# Fitting an antibody Fv to a Jiangella DUF3168 protein

This site on the DUF3168 domain-containing protein from Jiangella poses a mixed chemical problem. Its loops carry arginines and other polar groups, while the neighboring strands and helices contribute hydrophobic side chains. A binder has to cover nonpolar surface while compensating the polar groups that it takes away from water.

Target sequence: MTSVQAAFADVIDAALDDSYVVQPYPWAPDGPETGKTYVSIYRTVVTPAPNRQGARLHDLSIAVLSSISDPARADEALSDALDDVLDVLDNDPQLRGLVWSEARRTVVANYPAYEITTQVATTNNPEGS

Starting Fv sequence: VH: QVQLQQSGPRLVRPSQTLSLTCAISGDSVKSGSSFWSWIRQSPSRGLEWLGRTYPNNRGGNDYAVSVKSRITVNPDTSRNQFTLQLNSVTPEDTALYYCAREDIIYDGGVVVYFDYWGQGTLVTVSS VL: QSALTQPASVSGSPGQSITISCTGTSSDGVNVNYVNWYQQHPDKAPKVLLYEVSERASGVSSRFSGSKSGNTASLTISGLQAEDQADYHCSSEDSSGLDVFGGGTKLTVL

All structures and binding effects here are computed predictions, not measurements. Numbering is sequential along each chain and follows no antibody scheme. Each candidate is built on and compared with the reference, meaning the best design so far.

## Heavy-chain V29I, G32L, S34A and R58P

The first candidate combines heavy-chain V29I, G32L and S34A in CDR-H1 with R58P in CDR-H2. Originally, V29 has no stable contact, G32 grazes target G97, V99 and Q119, S34 hydrogen-bonds to target R52, and R58 brushes target D90 and W100.

In predicted binding, the advantage goes to the reference. The candidate cannot be placed reliably on the target, and the loss cannot be assigned to any one substitution.

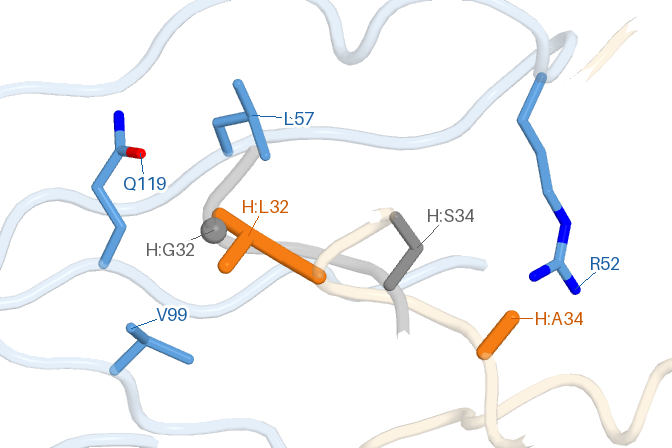
Heavy-chain G32L and S34A are shown with old side chains in gray, new ones in orange, and target R52, L57, V99 and Q119 in blue. Each close-up shows one of several predicted models, with close polar atoms joined by dashes; the text follows the consensus of the predictions, so the two can differ.

## Heavy-chain I104F and Y106L

Heavy-chain I104F and Y106L alter CDR-H3, where I104 rests against target G97. Y106 contacts target F8, G97 and V120, hydrogen-bonds to the target backbone from L95 to L98, and pairs its own backbone with target A121.

Scoring this pair suggests poorer binding, and no dependable pose emerges. Leucine lacks tyrosine's ring and hydroxyl, a plausible cause, although the bulkier phenylalanine may contribute.

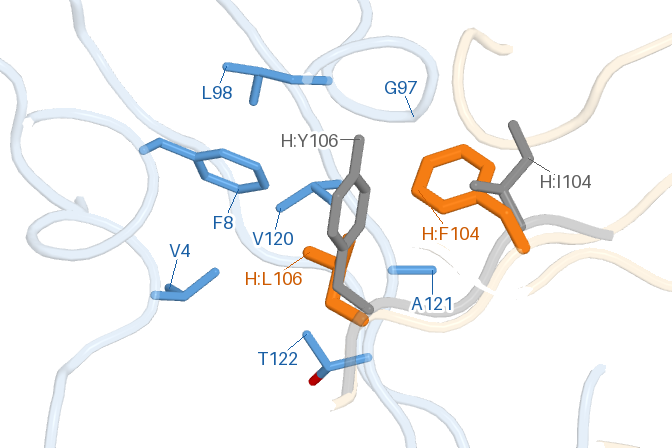
Heavy-chain Y106L and I104F are laid onto the earlier design's pose, beside target F8, G97, V120 and A121.

## Heavy-chain N57P

Heavy-chain N57P replaces a CDR-H2 asparagine that has no persistent target contact.

Relative to the reference, predicted binding deteriorates. The bound arrangement is uncertain, so contacts offer no explanation. Proline may restrict the loop unfavorably in this sequence context.

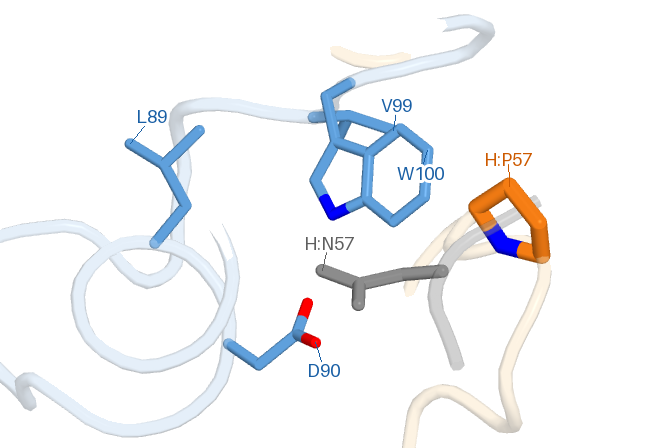
Heavy-chain N57P appears with target L89, D90, V99 and W100.

## Heavy-chain V110P

Heavy-chain V110P changes a CDR-H3 valine that leans on target Q94.

In the modelled complex, this candidate binds far more favorably and becomes the reference. The proline and heavy-chain I104 both now pack against target R96, and heavy-chain Y106 adds a backbone hydrogen bond with target T123. Light-chain G97 loses its backbone bond to target R96. Proline may hold CDR-H3 in a shape that serves several contacts at once.

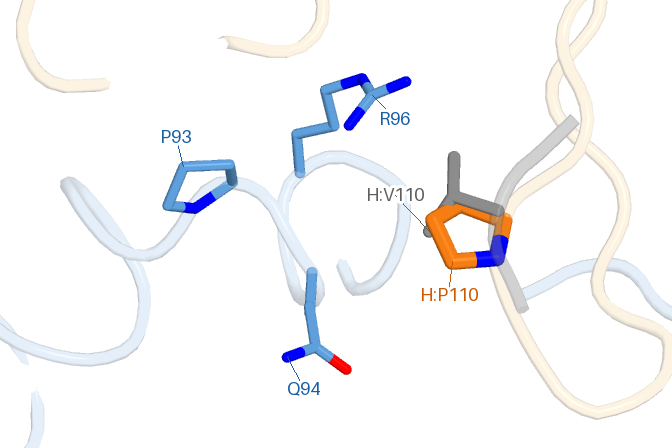
Heavy-chain V110P is shown near target P93, Q94 and R96.

## Heavy-chain G32V

Heavy-chain G32V adds a branched side chain to CDR-H1, where glycine only skims target V99 and Q119.

The expectation is that G32V leaves binding essentially unchanged, so it is not kept. Valine settles against target L57, V99 and Q119, heavy-chain D27 hydrogen-bonds to target N51, and heavy-chain I105 meets target R52. These added contacts do not explain the tie.

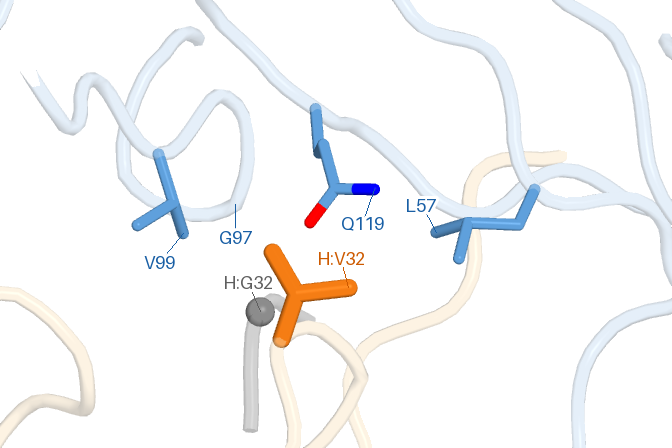
Heavy-chain G32V is drawn with target L57, G97, V99 and Q119.

## Heavy-chain S34I and light-chain G97Y

This candidate pairs heavy-chain S34I with light-chain G97Y. In the current reference, the CDR-H1 serine has no stable contact, and the CDR-L3 glycine just reaches target R96.

Together they are predicted to make the Fv bind better, and both are carried forward. The tyrosine lies against target P93 and R96, while the isoleucine grazes target R52. Heavy-chain R58 and Y106 gain hydrogen bonds to the backbones of target D90 and R96, respectively. An aromatic ring suits the surfaces of proline and arginine, but neither substitution is tested alone.

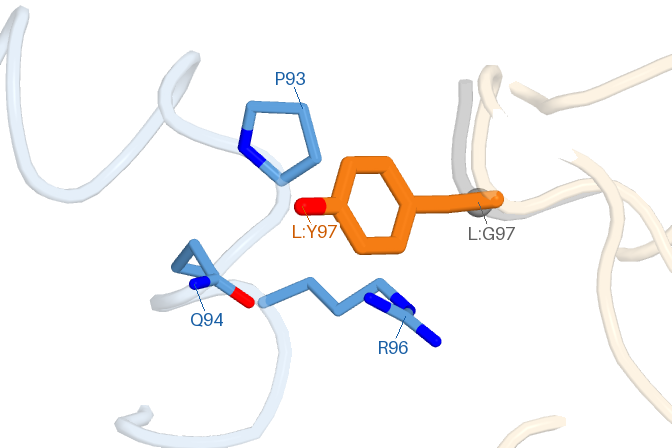
Light-chain G97Y appears beside target P93, Q94 and R96.

## Heavy-chain V112D

Heavy-chain V112D introduces a negative charge into CDR-H3, where valine lightly touches target R96.

Against the reference, predicted binding is a tie, and valine stays. Aspartate forms a salt bridge with target R96, but the cost of stripping water from the charges may cancel their attraction.

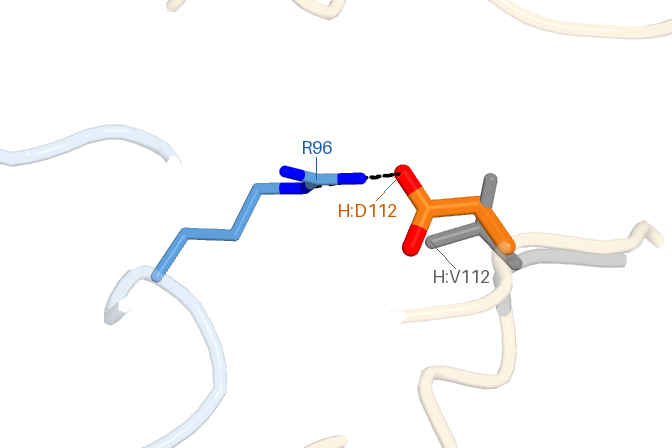
Heavy-chain V112D is shown with target R96.

## Light-chain S58H

Light-chain S58H enlarges a CDR-L2 residue in marginal contact with target Q53.

Scoring S58H suggests much the same binding, so the reference stands. Histidine packs against target Q53 and hydrogen-bonds to it through its backbone. This contact may be too peripheral to matter.

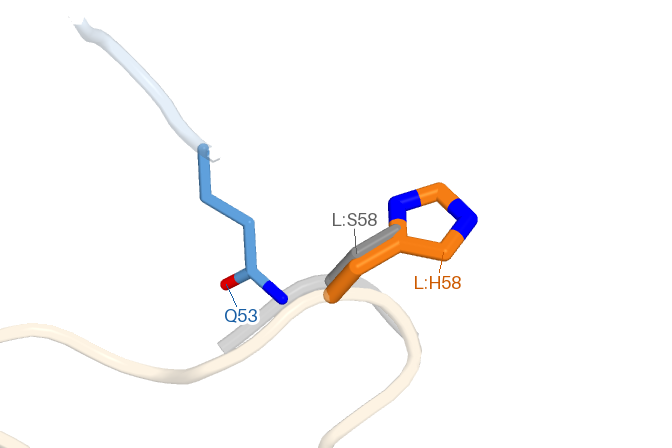
Light-chain S58H is drawn beside target Q53.

## Light-chain A57I

Light-chain A57I changes the adjacent CDR-L2 alanine, which makes no lasting contact.

Computed binding stays about level with the reference, and the substitution is dropped. Isoleucine reaches target Q53, but a polar glutamine probably offers little hydrophobic reward.

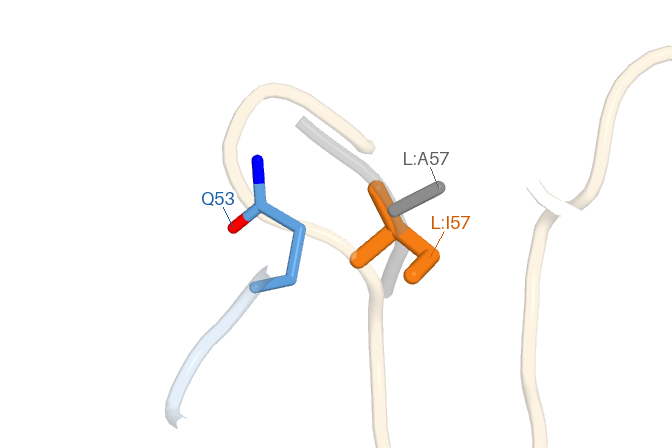
Light-chain A57I appears with target Q53.

## Heavy-chain G59Y and Y106V

Heavy-chain G59Y accompanies Y106V. G59, in CDR-H2, brushes target D90 and N91. Y106 now contacts target F8, Q94, G97 and V120, hydrogen-bonds to the backbones of target Q94, R96 and G97, and pairs backbones with target A121 and T123.

In the modelled complex, the candidate binds less favorably than the reference. Valine retains only the contacts with target F8, V120 and A121. The new tyrosine meets target R96 and the D90 backbone, while heavy-chain R58 loses both contacts and gains a salt bridge with target D90. Losing the bonds from Y106 to the target loop is a plausible cost, but the two effects are not separated.

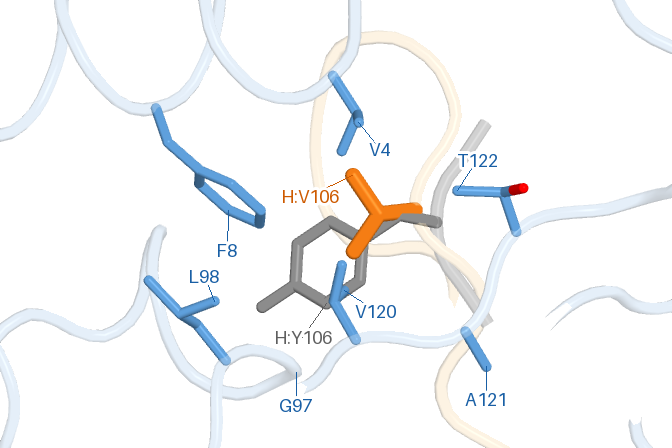
Heavy-chain Y106V is shown among target F8, G97, V120 and A121.

## Light-chain R56Y

Light-chain R56Y replaces a CDR-L2 arginine that has no regular partner on the target.

The best guess from prediction is that R56Y leaves binding unchanged, so arginine remains. Tyrosine finds no partner either, which fits the tie, although heavy-chain G108 gains a backbone hydrogen bond with target E127.

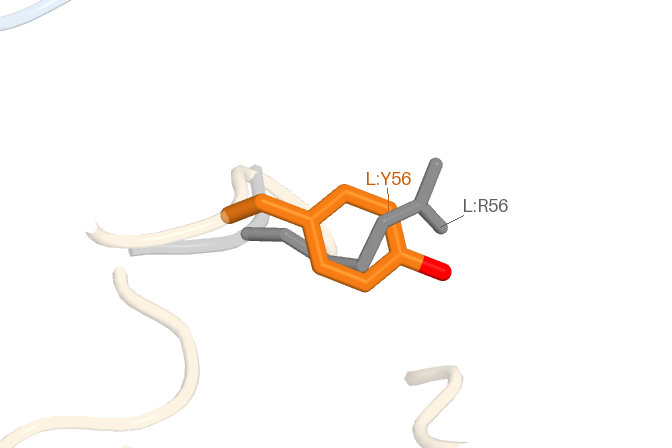
Light-chain R56Y is shown with no target residue close enough to draw.

## Heavy-chain I105D

Heavy-chain I105D puts a carboxylate where a CDR-H3 isoleucine lies along target T122 and T123.

The substitution is predicted to make the Fv bind worse. Aspartate hydrogen-bonds to target T123, and the heavy-chain I104 backbone bonds to target R52. However, heavy-chain Y106 loses its backbone bonds with target A121 and T123, and heavy-chain D107 loses its packing against target T123. The new polar contacts seem to come at the expense of more valuable pairing along the strand.

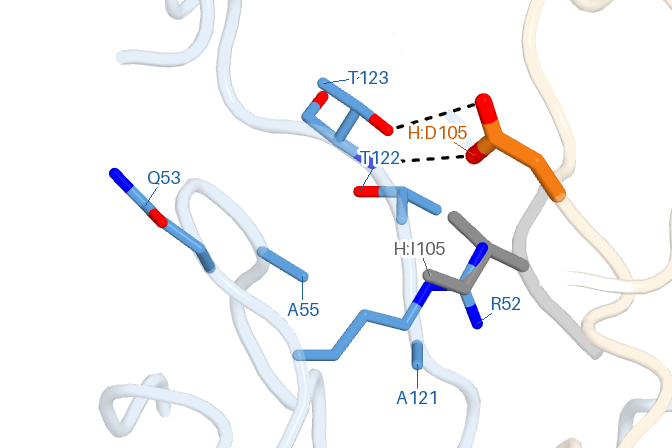
Heavy-chain I105D appears with target R52, A121, T122 and T123.

## Heavy-chain Y106F and light-chain R56K

Heavy-chain Y106F removes the hydroxyl from the tyrosine that spans target F8, the Q94–G97 loop and the V120 strand. Light-chain R56K changes a residue without stable contacts.

Between this candidate and the reference, predicted binding favors the reference. Phenylalanine contacts target A7 and F8 and keeps the A121 backbone bond, but the bonds to the loop and target T123 disappear. The lysine engages nothing, and its position tolerates tyrosine, so the missing hydroxyl is the likelier cause.

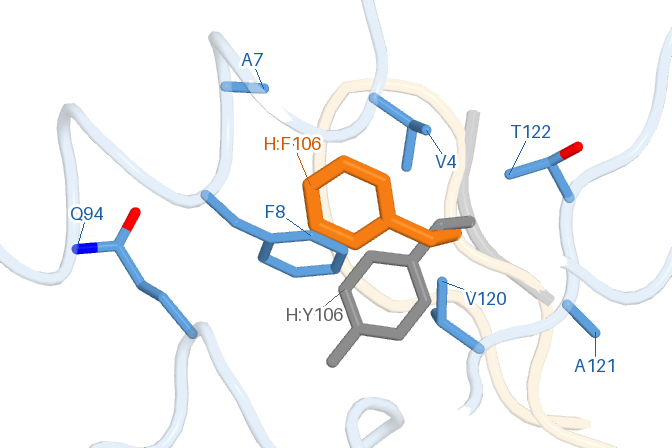
Heavy-chain Y106F is drawn with target A7, F8, Q94, V120 and A121.

## Heavy-chain G32R, Y54F, N56Y and D107L

Heavy-chain G32R, Y54F, N56Y and D107L span all three heavy-chain CDRs. In the reference, G32 has no persistent contact, Y54 grazes target R96, N56 skims target V99 and W100, and D107 rests on target T123.

Scoring the set suggests much poorer binding. Arginine contacts target V99 and Q119 and hydrogen-bonds to target S101, both new aromatics also meet V99, and leucine stays on T123. Heavy-chain F35 and R58 lose contact with target R96, and R58 loses its bond to the target L89 backbone. Crowding around V99 may pull the Fv away from R96, though no single substitution can be blamed.

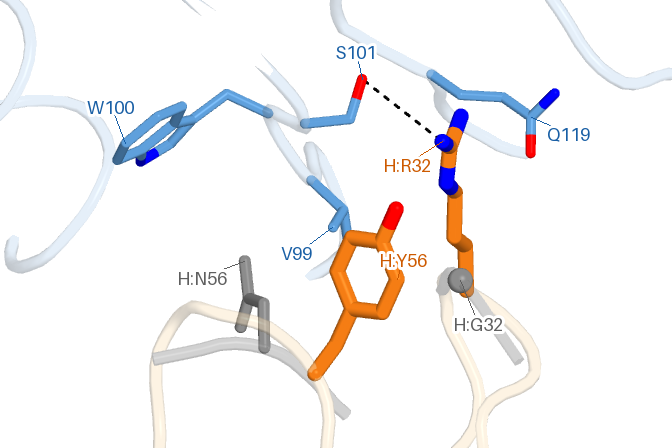
Heavy-chain G32R and N56Y appear near target V99, W100, S101 and Q119.

## Heavy-chain G32V, N56K, N57P and R58N

Heavy-chain G32V joins N56K, N57P and R58N in CDR-H2. Beforehand, G32 lacks a steady partner, N56 skims target V99 and W100, and N57 grazes target D90. R58 packs against target D90 and R96 and hydrogen-bonds to the backbones of target L89 and D90.

In the modelled complex, this candidate binds more favorably and becomes the reference. The pose shifts, and lysine hydrogen-bonds to the backbones of target L89, L95 and L98 while lying against R96. Proline meets target W100, valine contacts target L57, Q119 and V120, and asparagine only brushes target D90. Heavy-chain D27 and S31 gain bonds to target N51, while heavy-chain I104 and I105 give up some packing.

Lysine's ammonium group suits a cluster of backbone carbonyls, which may help, but the gain belongs to the set. Alone on earlier references, G32V ties and N57P loses, so their effects may depend on context.

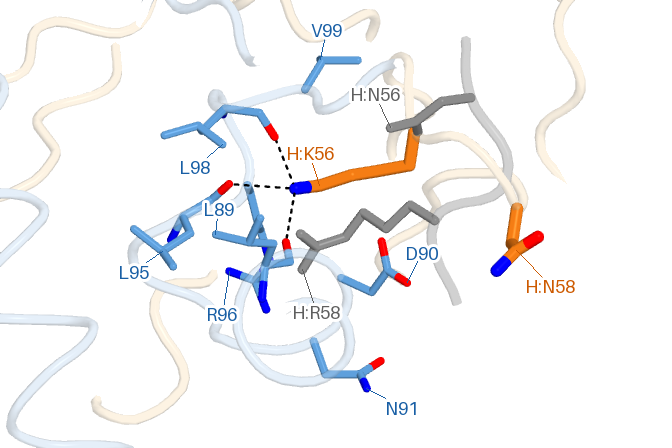
Heavy-chain R58N and N56K are shown with target L89, D90, L95, R96 and L98.

## Heavy-chain V32L

Heavy-chain V32L lengthens the CDR-H1 side chain that sits against target L57, Q119 and V120.

The expectation is that V32L weakens binding, so valine stays. Leucine contacts target V99 and Q119, and its backbone bonds to target R52, but the packing against L57 and V120 is gone. The shorter valine probably fits this spot better.

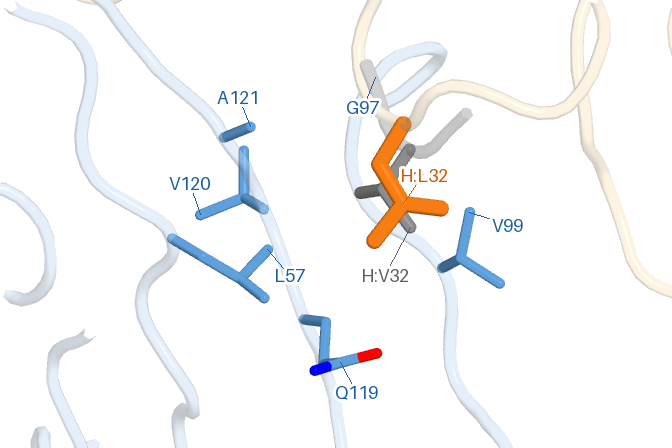
Heavy-chain V32L is drawn with target L57, V99, Q119 and V120.

## The combined substitutions

The best design overall carries heavy-chain G32V, S34I, N56K, N57P, R58N and V110P with light-chain G97Y. It is predicted to bind far better than the starting Fv, and its interface is modelled with confidence.

Final Fv sequence: VH: QVQLQQSGPRLVRPSQTLSLTCAISGDSVKSVSIFWSWIRQSPSRGLEWLGRTYPKPNGGNDYAVSVKSRITVNPDTSRNQFTLQLNSVTPEDTALYYCAREDIIYDGGPVVYFDYWGQGTLVTVSS VL: QSALTQPASVSGSPGQSITISCTGTSSDGVNVNYVNWYQQHPDKAPKVLLYEVSERASGVSSRFSGSKSGNTASLTISGLQAEDQADYHCSSEDSSYLDVFGGGTKLTVL

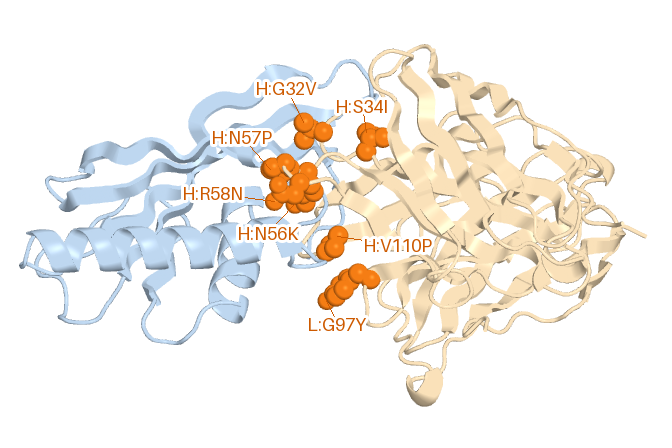
The whole final complex shows the target in pale blue and the binder in pale orange, with side chains that differ from the start as orange spheres.

## What this target wants from a binder

The predictions favor tyrosine at heavy-chain 106, where it packs against target F8, G97, V120 and T122 and hydrogen-bonds to the loop backbone. Every candidate that replaces it fares worse, although each carries a second substitution. Nearby, they favor proline at heavy-chain 110, the only single substitution with a large predicted gain, and isoleucine over aspartate at 105.

Around target R96, the favored design places aromatic side chains, heavy-chain F35 and Y54 and light-chain Y97, with a salt bridge from heavy-chain D62. Target R52 likewise receives both packing and charge, from heavy-chain I34 and D103, and target N51 takes hydrogen bonds from heavy-chain D27 and S31. Compact valine at heavy-chain 32, backbone-binding lysine at 56, proline at 57 and asparagine at 58 are favored as a group.

The predictions argue against leucine at heavy-chain 32, against gathering several bulky side chains around target V99, and against heavy-chain N57P alone in the starting loop. Extra contacts from CDR-L2 and a salt bridge from heavy-chain 112 bring no clear predicted benefit, so a new contact is best judged by its effect on the whole interface.